Researcher: An arginine juts from a helix at this target's site, beside a patch of leucine, alanine and isoleucine. The target is a DUF2384 domain-containing protein from unclassified Comamonadaceae, and the binder is a 64-residue minibinder.

Target: MHTATAPPEDISALGHALRSNANAYHPFAHQPQIGPPDRQFIEMLDAYRESGGLMRLPELASLWHGHGLSGTRRLAHWIQNRKVICFDWGSTLWLPMVQFNRSTMTLLPGFEDILAELVTVFNDSDLAQWFSVPNTWLAGRSPADALASAAPEVLLAARAERHNSAQ

Starting binder: MSKEEEDRELIERAKAFFRQNPDIDPPEAALQFLIETGFSLKNYPNFRKLFRAINKEYRALRAA

Here is the predicted structure of the unmutated complex.
């Protein structure tokens, strides 16, 4: 019988990731509760760390303004039309920074095509999670870690995902 | 206060924000309102549904 549970060393890596992100995690004004949804978010924080991390929407909008952009028109368009990964946690919106070229404030080449494959089968939280977990089409790299260097391969992985979800 | 009344009040606050900022494009204004309030996400589990609702009201206000 196959189990869905990861091997013991995978569990140990999860424990390390949770401890690391808990140390970097900034609690709200009151003491936050740590539970299953918070653990999932902490795992995503760790998974996105090497590709630029997660940023809260108000901070990202402030960054756009600091680069001389008039308002947040482009970002609003992207969020409304699902051209970016944007998910809710803790009553604020979070965005993985891997999707942006921070020098030009544009999306990475090839990202829009990848996202277009996935938005028909994933809600916002599932989309963020898909990019954060190791993927067999990417030789065990996560899509987030592979995006900047291997966007065509990430597109193939996204197409495989859409095909499997359609079945 | 019921959730329906809370949603109605949120929409009215959003409309007031837009009336004070009539030159901002509706999608941008809706985003700025959501950023400034940080509010509704506890009571609106699908933020795109909220975003679309606010944006629809803003387009209606712009057209009037």

Modeller: That arginine is the target's R73. Every complex here is modelled, and every outcome is a prediction rather than a measurement. Each variant is made from the parent, the best design so far, and compared with it.

Researcher: Might the binder with E to M at position 28 be expected to bind more poorly?

Modeller: Yes, poorer binding is expected. The parent's E28 lies against the target's T72 and R73 and forms a salt bridge with R73. Methionine cannot pair with that charge, which may be why no reliable pose emerges. The starting design stays.

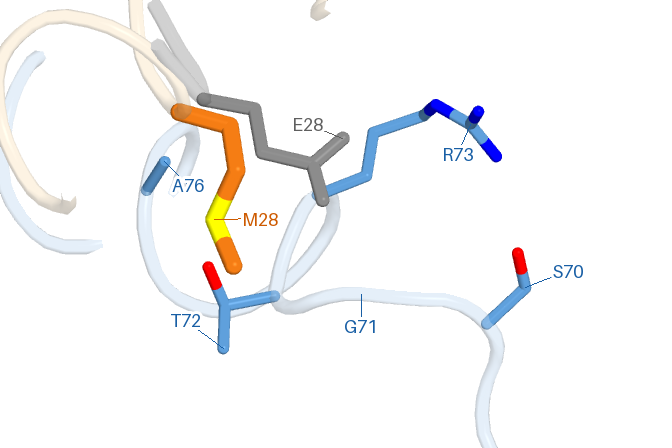
E to M at position 28, overlaid on the parent's pose near T72 and R73, with the old side chain gray, the new one orange and target residues blue. Dashes in these pictures mark polar contacts in a single prediction; the text follows the consensus of the predictions, so the two can differ.

Researcher: Up, down or flat: how does Y to F at position 58 affect predicted binding?

Modeller: Far up, and this becomes the parent. Neither ring steadily touches the target, so direct contacts don't explain it. The pose shifts and the binder's F39 gains packing on the target's T92. Removing the hydroxyl may change how the binder's third helix settles.

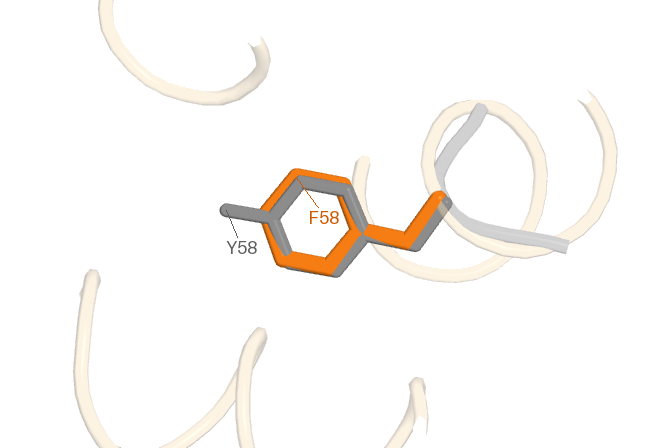
Y to F at position 58, with the old binder overlaid on the new pose and no target residue close enough to draw.

Researcher: Does predicted binding survive P to L at position 27, E to A at 28, P to E at 45 and F to H at 51 intact?

Modeller: No, it weakens sharply, with no dependable pose, so the parent stands. Alanine gives up the salt bridge to the target's R73, and histidine is more polar than the phenylalanine covering its A76, I79 and Q80. Either could matter, but the edits cannot be separated.

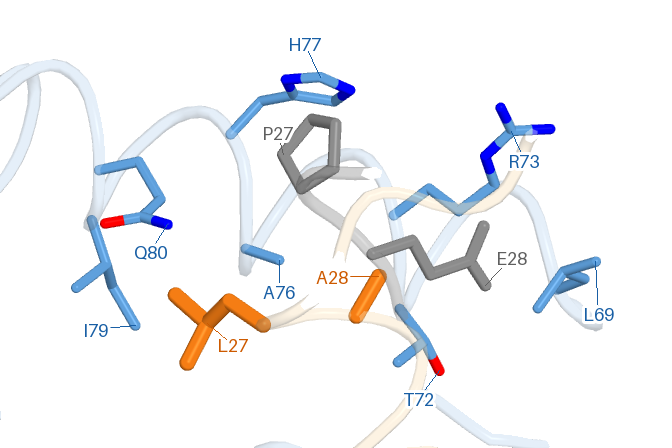
E to A at position 28 and P to L at 27, near the target's T72, R73, A76 and H77.

Researcher: Do E to K at position 6, R to K at 13, N to S at 43 and P to K at 45 undermine what the parent does well?

Modeller: No, the variant is predicted to keep pace, though it is not adopted. Of these binder residues only P45 even grazes the target, at D88. The binder's F39 loses its packing on the target's T92 at no evident cost.

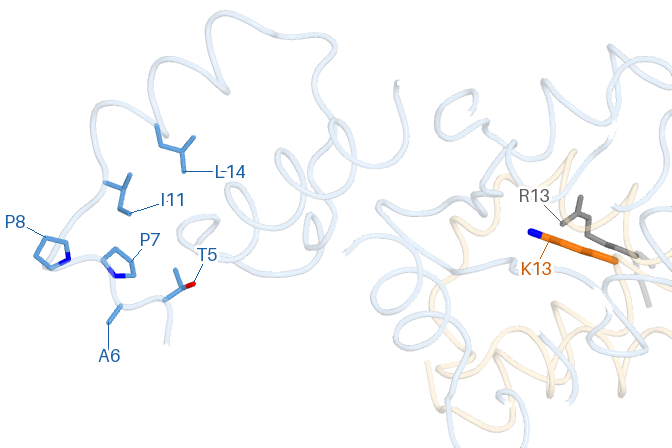
R to K at position 13, near the target's P7, P8, I11 and L14.

Researcher: With A to F at position 16, F to Y at 39, S to T at 40 and F to S at 51, is the predicted binder stronger or weaker?

Modeller: Much weaker, and it is dropped. In a shifted pose, the binder's Y39 only brushes the target's P58, where F39 packs on T92 and L93. Serine at 51 leaves the target's A76, I79 and Q80 without their ring, and the binder's E28 slips off T72. Lost nonpolar packing is a plausible cause.

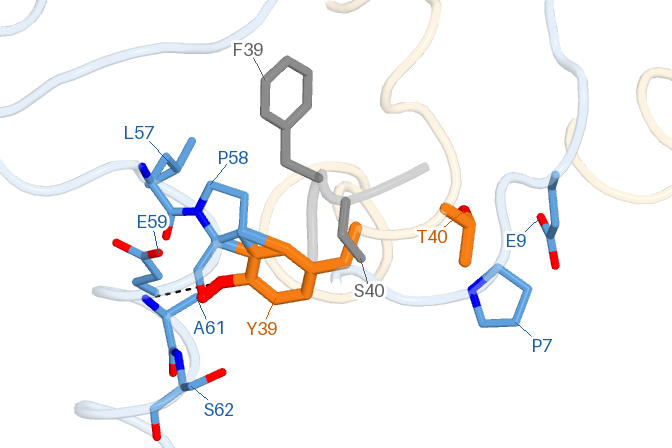
F to Y at position 39 and S to T at 40, with the old binder overlaid on the new pose near the target's L57, P58 and A61.

Researcher: Will the target be bound less tightly after D to E at position 25, P to L at 27, I to M at 35 and K to R at 42?

Modeller: No, more tightly by prediction, and this is the new parent. The binder's L27 packs on the target's A76, H77 and Q80, which proline hardly reaches. Its M35 extends beyond the target's L57 and P58 to A61 and T72, while its E25 adds a salt bridge to R73. Its R42 makes no lasting contact. Longer side chains seem to fill gaps, though the pose also shifts and no edit earns sole credit.

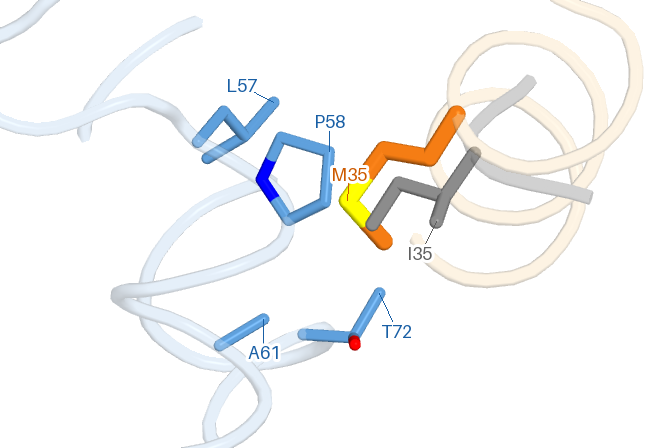
I to M at position 35, among the target's L57, P58, A61 and T72.

Researcher: Might L to Q at position 31, L to F at 41, N to R at 46 and R to K at 48 be expected to give poorer binding?

Modeller: Yes, far poorer, with no convincing placement, so we keep the parent. Its L31 nestles among the target's L57, T72, L75, A76 and I79, a largely greasy patch ill suited to an amide. Its R48 hydrogen-bonds to the target's I79 backbone and pairs with D124, an arrangement lysine may not reproduce.

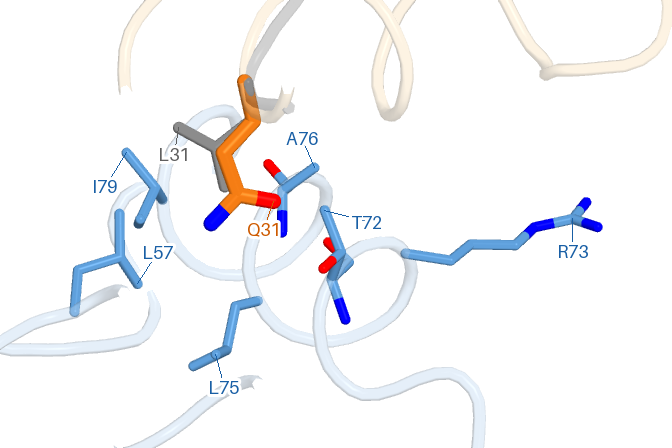
L to Q at position 31, overlaid on the parent's pose near the target's L57, L75, A76 and I79.

Researcher: Up, down or flat for L to P at position 27, L to I at 41, R to S at 42 and F to L at 47?

Modeller: Far down in the prediction, with no trustworthy pose, and the edits are discarded. Proline probably surrenders the packing on the target's A76, H77 and Q80. Leucine at 47 also offers less surface than the ring spanning the target's I79, C86, D88, L93 and D124.

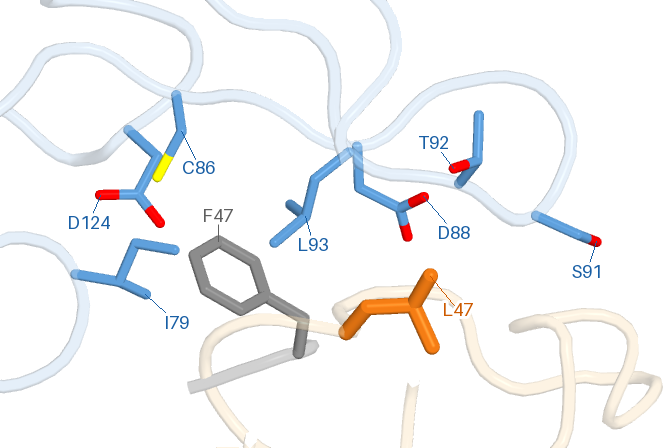
F to L at position 47, near the target's I79, C86, L93 and D124.

Researcher: Does binding come through D to L at position 7, I to L at 24, Q to E at 32 and P to K at 45 intact?

Modeller: Yes, and it is predicted to improve, making this the parent. The binder's E32 packs on and hydrogen-bonds to the target's T72, which glutamine only skims, and its K45 reaches the target's I34. Positions 7 and 24 make no steady contact. As the pose shifts, the binder's F39 gains the target's L57 and its S40 hydrogen-bonds to S91, while its E25 lets go of H77. Lysine at 45 also appears in the earlier variant that merely keeps pace, so it may not suffice alone.

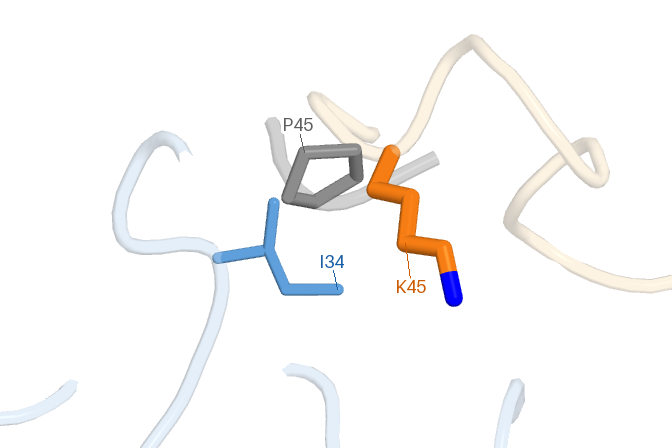
P to K at position 45, beside the target's I34.

Researcher: Does G to P at position 38 undermine the parent's hold?

Modeller: Yes, predicted binding falls, and glycine stays. Both residues scarcely touch the target's S91, but the neighbouring binder residue F39 loses its packing on the target's L57 and T92 and its backbone hydrogen bond with S91. Proline's rigidity likely keeps the loop from presenting F39 as before.

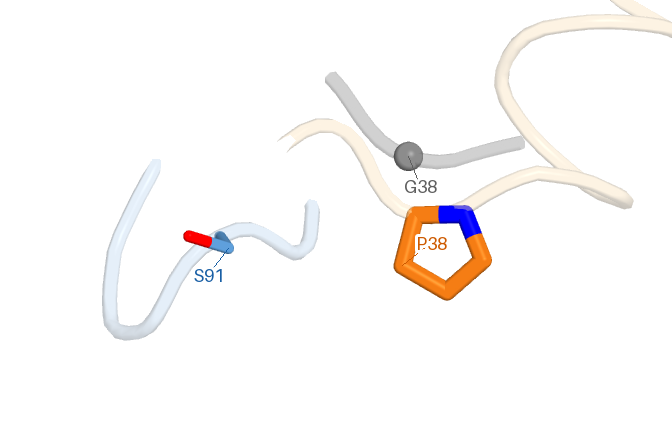
G to P at position 38, beside the target's S91.

Researcher: Which better describes the variant with L to F at position 31, S to V at 40, N to F at 46 and N to Q at 55: stronger or weaker?

Modeller: Neither; it is predicted to bind equivalently, in a different pose, and the parent remains. The binder's F31 still covers the target's L75, A76 and I79, trading L57 and T72 for A61. Valine loses the hydrogen bond to the target's S91, while the binder's F46 finds the target's L14 and L18 and its Q55 hydrogen-bonds to Q80. Gains may offset losses.

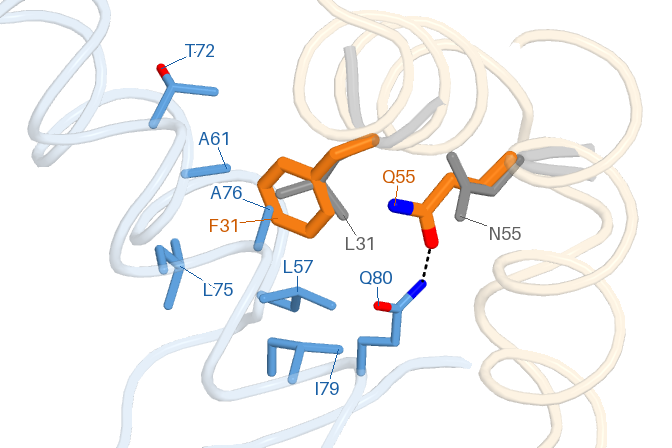
L to F at position 31 and N to Q at 55, with the old binder overlaid on the new pose near the target's L75, A76, I79 and Q80.

Researcher: Will the modelled grip be looser after T to N at position 37?

Modeller: Yes, much looser, with no settled pose, so threonine stays. The binder's T37 has no steady target contact, so the contacts don't explain this. It may help shape the end of the second helix.

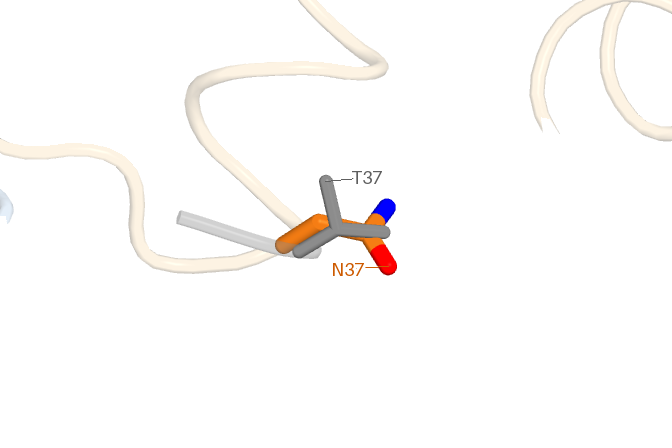
T to N at position 37, overlaid on the parent's pose with no target residue close enough to draw.

Researcher: Should we expect poorer binding from L to A at position 31, E to Q at 32, F to H at 39 and F to K at 47?

Modeller: Yes, far poorer; the variant cannot be placed reliably and is set aside. Alanine would leave a hollow over the target's L75 and I79, and glutamine may weaken the bond to T72. Histidine and lysine replace the nonpolar rings resting on the target's L93. Any of these could contribute.

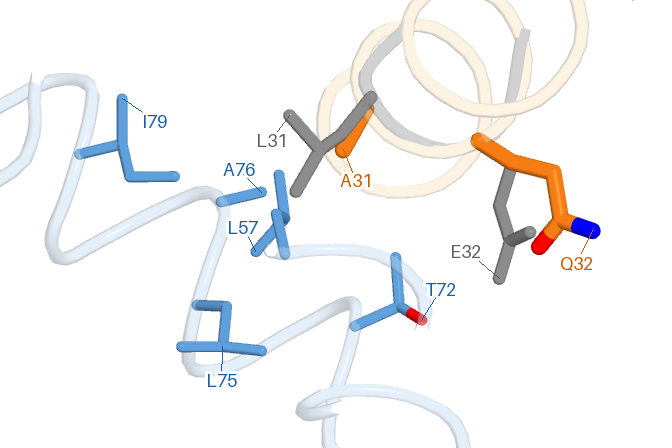
L to A at position 31 and E to Q at 32, overlaid on the parent's pose near the target's L57, T72, L75 and I79.

Researcher: Up, down or flat for L to M at position 27, E to F at 28, E to K at 32 and R to H at 52?

Modeller: Steeply down by prediction, with an uncertain pose, and the parent holds. Both binder glutamates facing the target's T72 disappear, including the partner of R73. Lysine brings positive charge near that arginine, which may compound the loss.

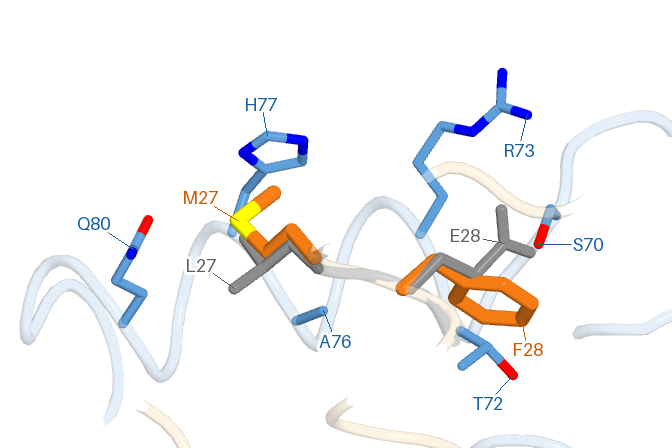
E to F at position 28 and L to M at 27, overlaid on the parent's pose near the target's T72, R73, A76 and H77.

Researcher: Does predicted binding withstand E to K at position 25, L to R at 27, N to D at 46 and R to G at 48?

Modeller: No, it weakens greatly, no clear pose forms, and nothing carries forward. The binder's K25 and R27 would put positive charges near the target's R73 and H77, and glycine removes the side chain that engages its I79 and D124. Repulsion and lost anchoring are both plausible.

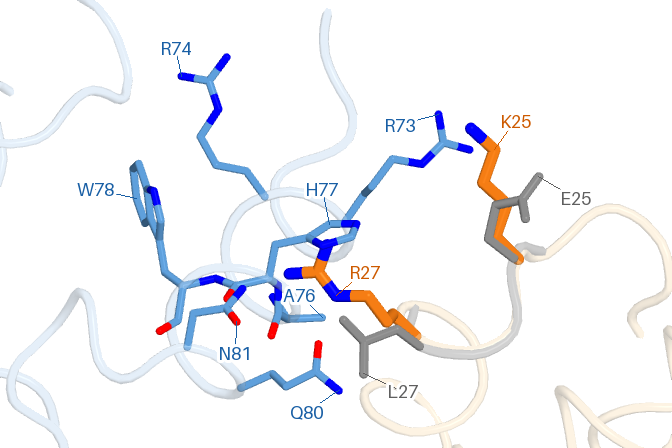
L to R at position 27 and E to K at 25, overlaid on the parent's pose near the target's R73, H77 and Q80.

Researcher: Do L to E at position 31, E to W at 32, F to Y at 39 and F to A at 51 undercut the parent?

Modeller: Yes, severely in the prediction, leaving no credible pose, so they are rejected. Glutamate would bury a charge against the target's L57 and L75, and alanine would uncover I79. Tryptophan gives up the carboxylate bonded to the target's T72, and tyrosine adds a hydroxyl to the ring packed on L57 and L93. Their shares are unknown.

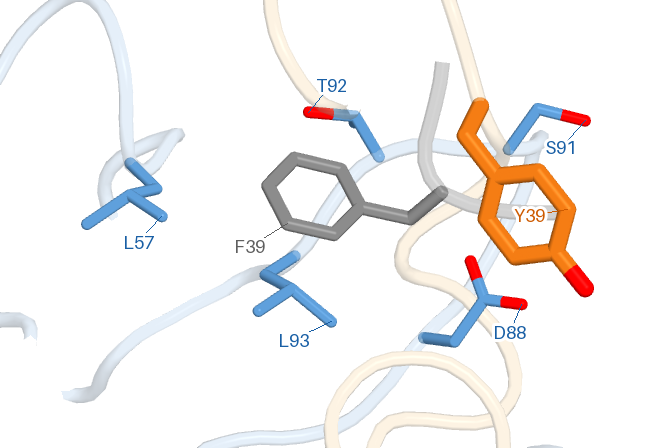
F to Y at position 39, overlaid on the parent's pose near the target's L57, S91, T92 and L93.

Researcher: Is the binder stronger or weaker with G to S at position 38, K to M at 45, F to M at 47 and R to Q at 52?

Modeller: Weaker, as predicted, and the parent is retained. The pose shifts, the binder's M45 meets the target's F28 instead of I34, and its M47 spreads across D88, S91, T92 and L93. Yet the binder's F39 loses the same contacts as with proline at 38. That echo suggests the loop needs glycine, though this variant doesn't isolate it.

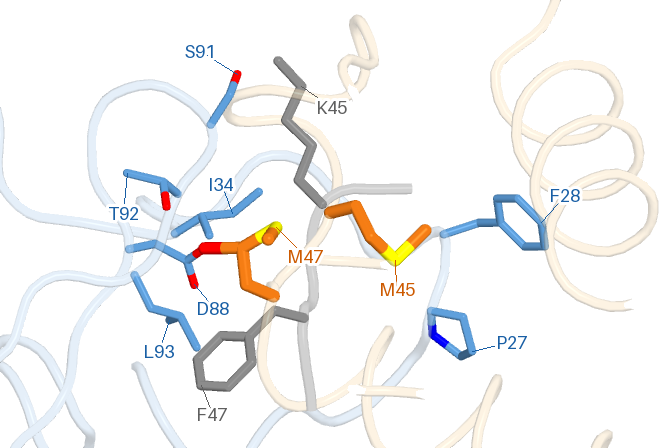
F to M at position 47 and K to M at 45, near the target's F28, I34, D88 and L93.

Researcher: Will the target be held less tightly after L to H at position 31?

Modeller: Yes, far less tightly by prediction, with no firm pose, so leucine stays. This lone edit puts a polar ring into the patch around the target's L57, L75, A76 and I79. Since the variant with phenylalanine here keeps pace, polarity looks a likelier problem than bulk.

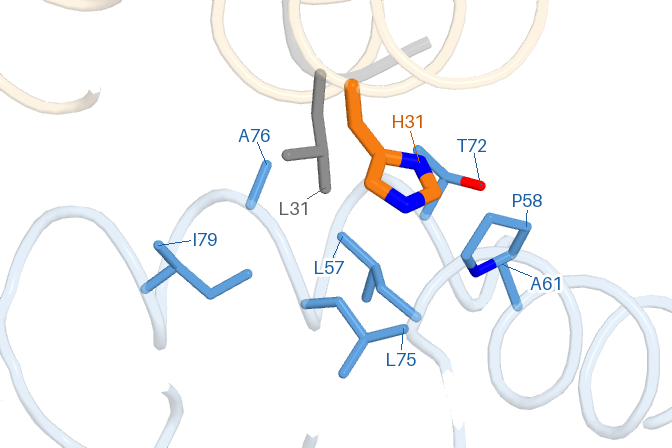
L to H at position 31, overlaid on the parent's pose near the target's L57, L75, A76 and I79.

Researcher: Might L to N at position 27, E to I at 28, S to Q at 40 and R to E at 48 be expected to weaken binding?

Modeller: Yes, greatly; no placement is dependable, and the parent is unchanged. Isoleucine cannot pair with the target's R73, and glutamate at 48 would face the like charge of its D124. The packing on the target's A76 and the hydrogen bond to S91 may suffer too.

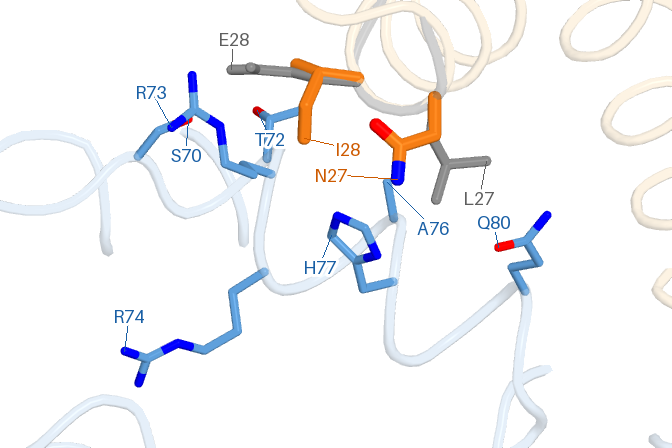
E to I at position 28 and L to N at 27, overlaid on the parent's pose near the target's T72, R73, A76 and Q80.

Researcher: Which design is best overall, and what does this target want?

Modeller: The best combines Y to F at position 58 with the adopted sets at 25, 27, 35 and 42 and at 7, 24, 32 and 45. It has a confidently modelled interface and is predicted to bind far better than the start.

Final binder: MSKEEELRELIERAKAFFRQNPDLEPLEAALEFLMETGFSLRNYKNFRKLFRAINKEFRALRAA

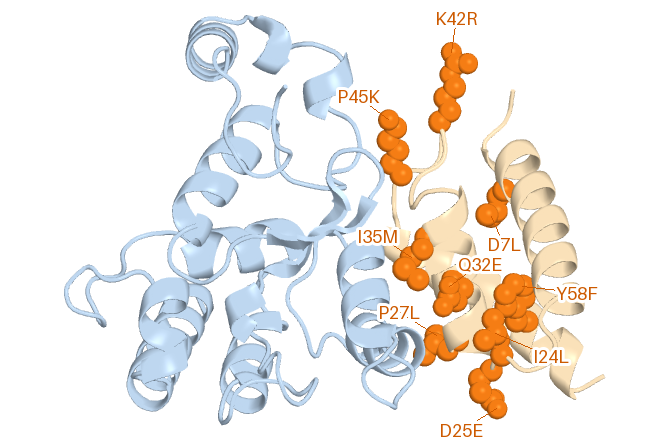
The final complex, with the target pale blue, the binder pale orange and side chains that differ from the start as orange spheres.

Modeller: The predictions favor nonpolar cover for the target's patch from L57 to I79, supplied by the binder's L27, L31, M35 and F51, with F39 and F47 on the target's L93. Around it they favor matched polar partners: binder E28 for the target's R73, binder E32 for T72, and binder R48 for D124 and the I79 backbone. Away from the interface, they favor the binder's T37 and F58, and its G38 appears to position F39.

They disfavor polar side chains at binder position 31, losing the acid at 28 and stiffening the loop at 38. With less certainty, because those edits come in groups, they also disfavor positive charge near the target's R73, replacing the binder's R48, and small or polar substitutes for its interface phenylalanines.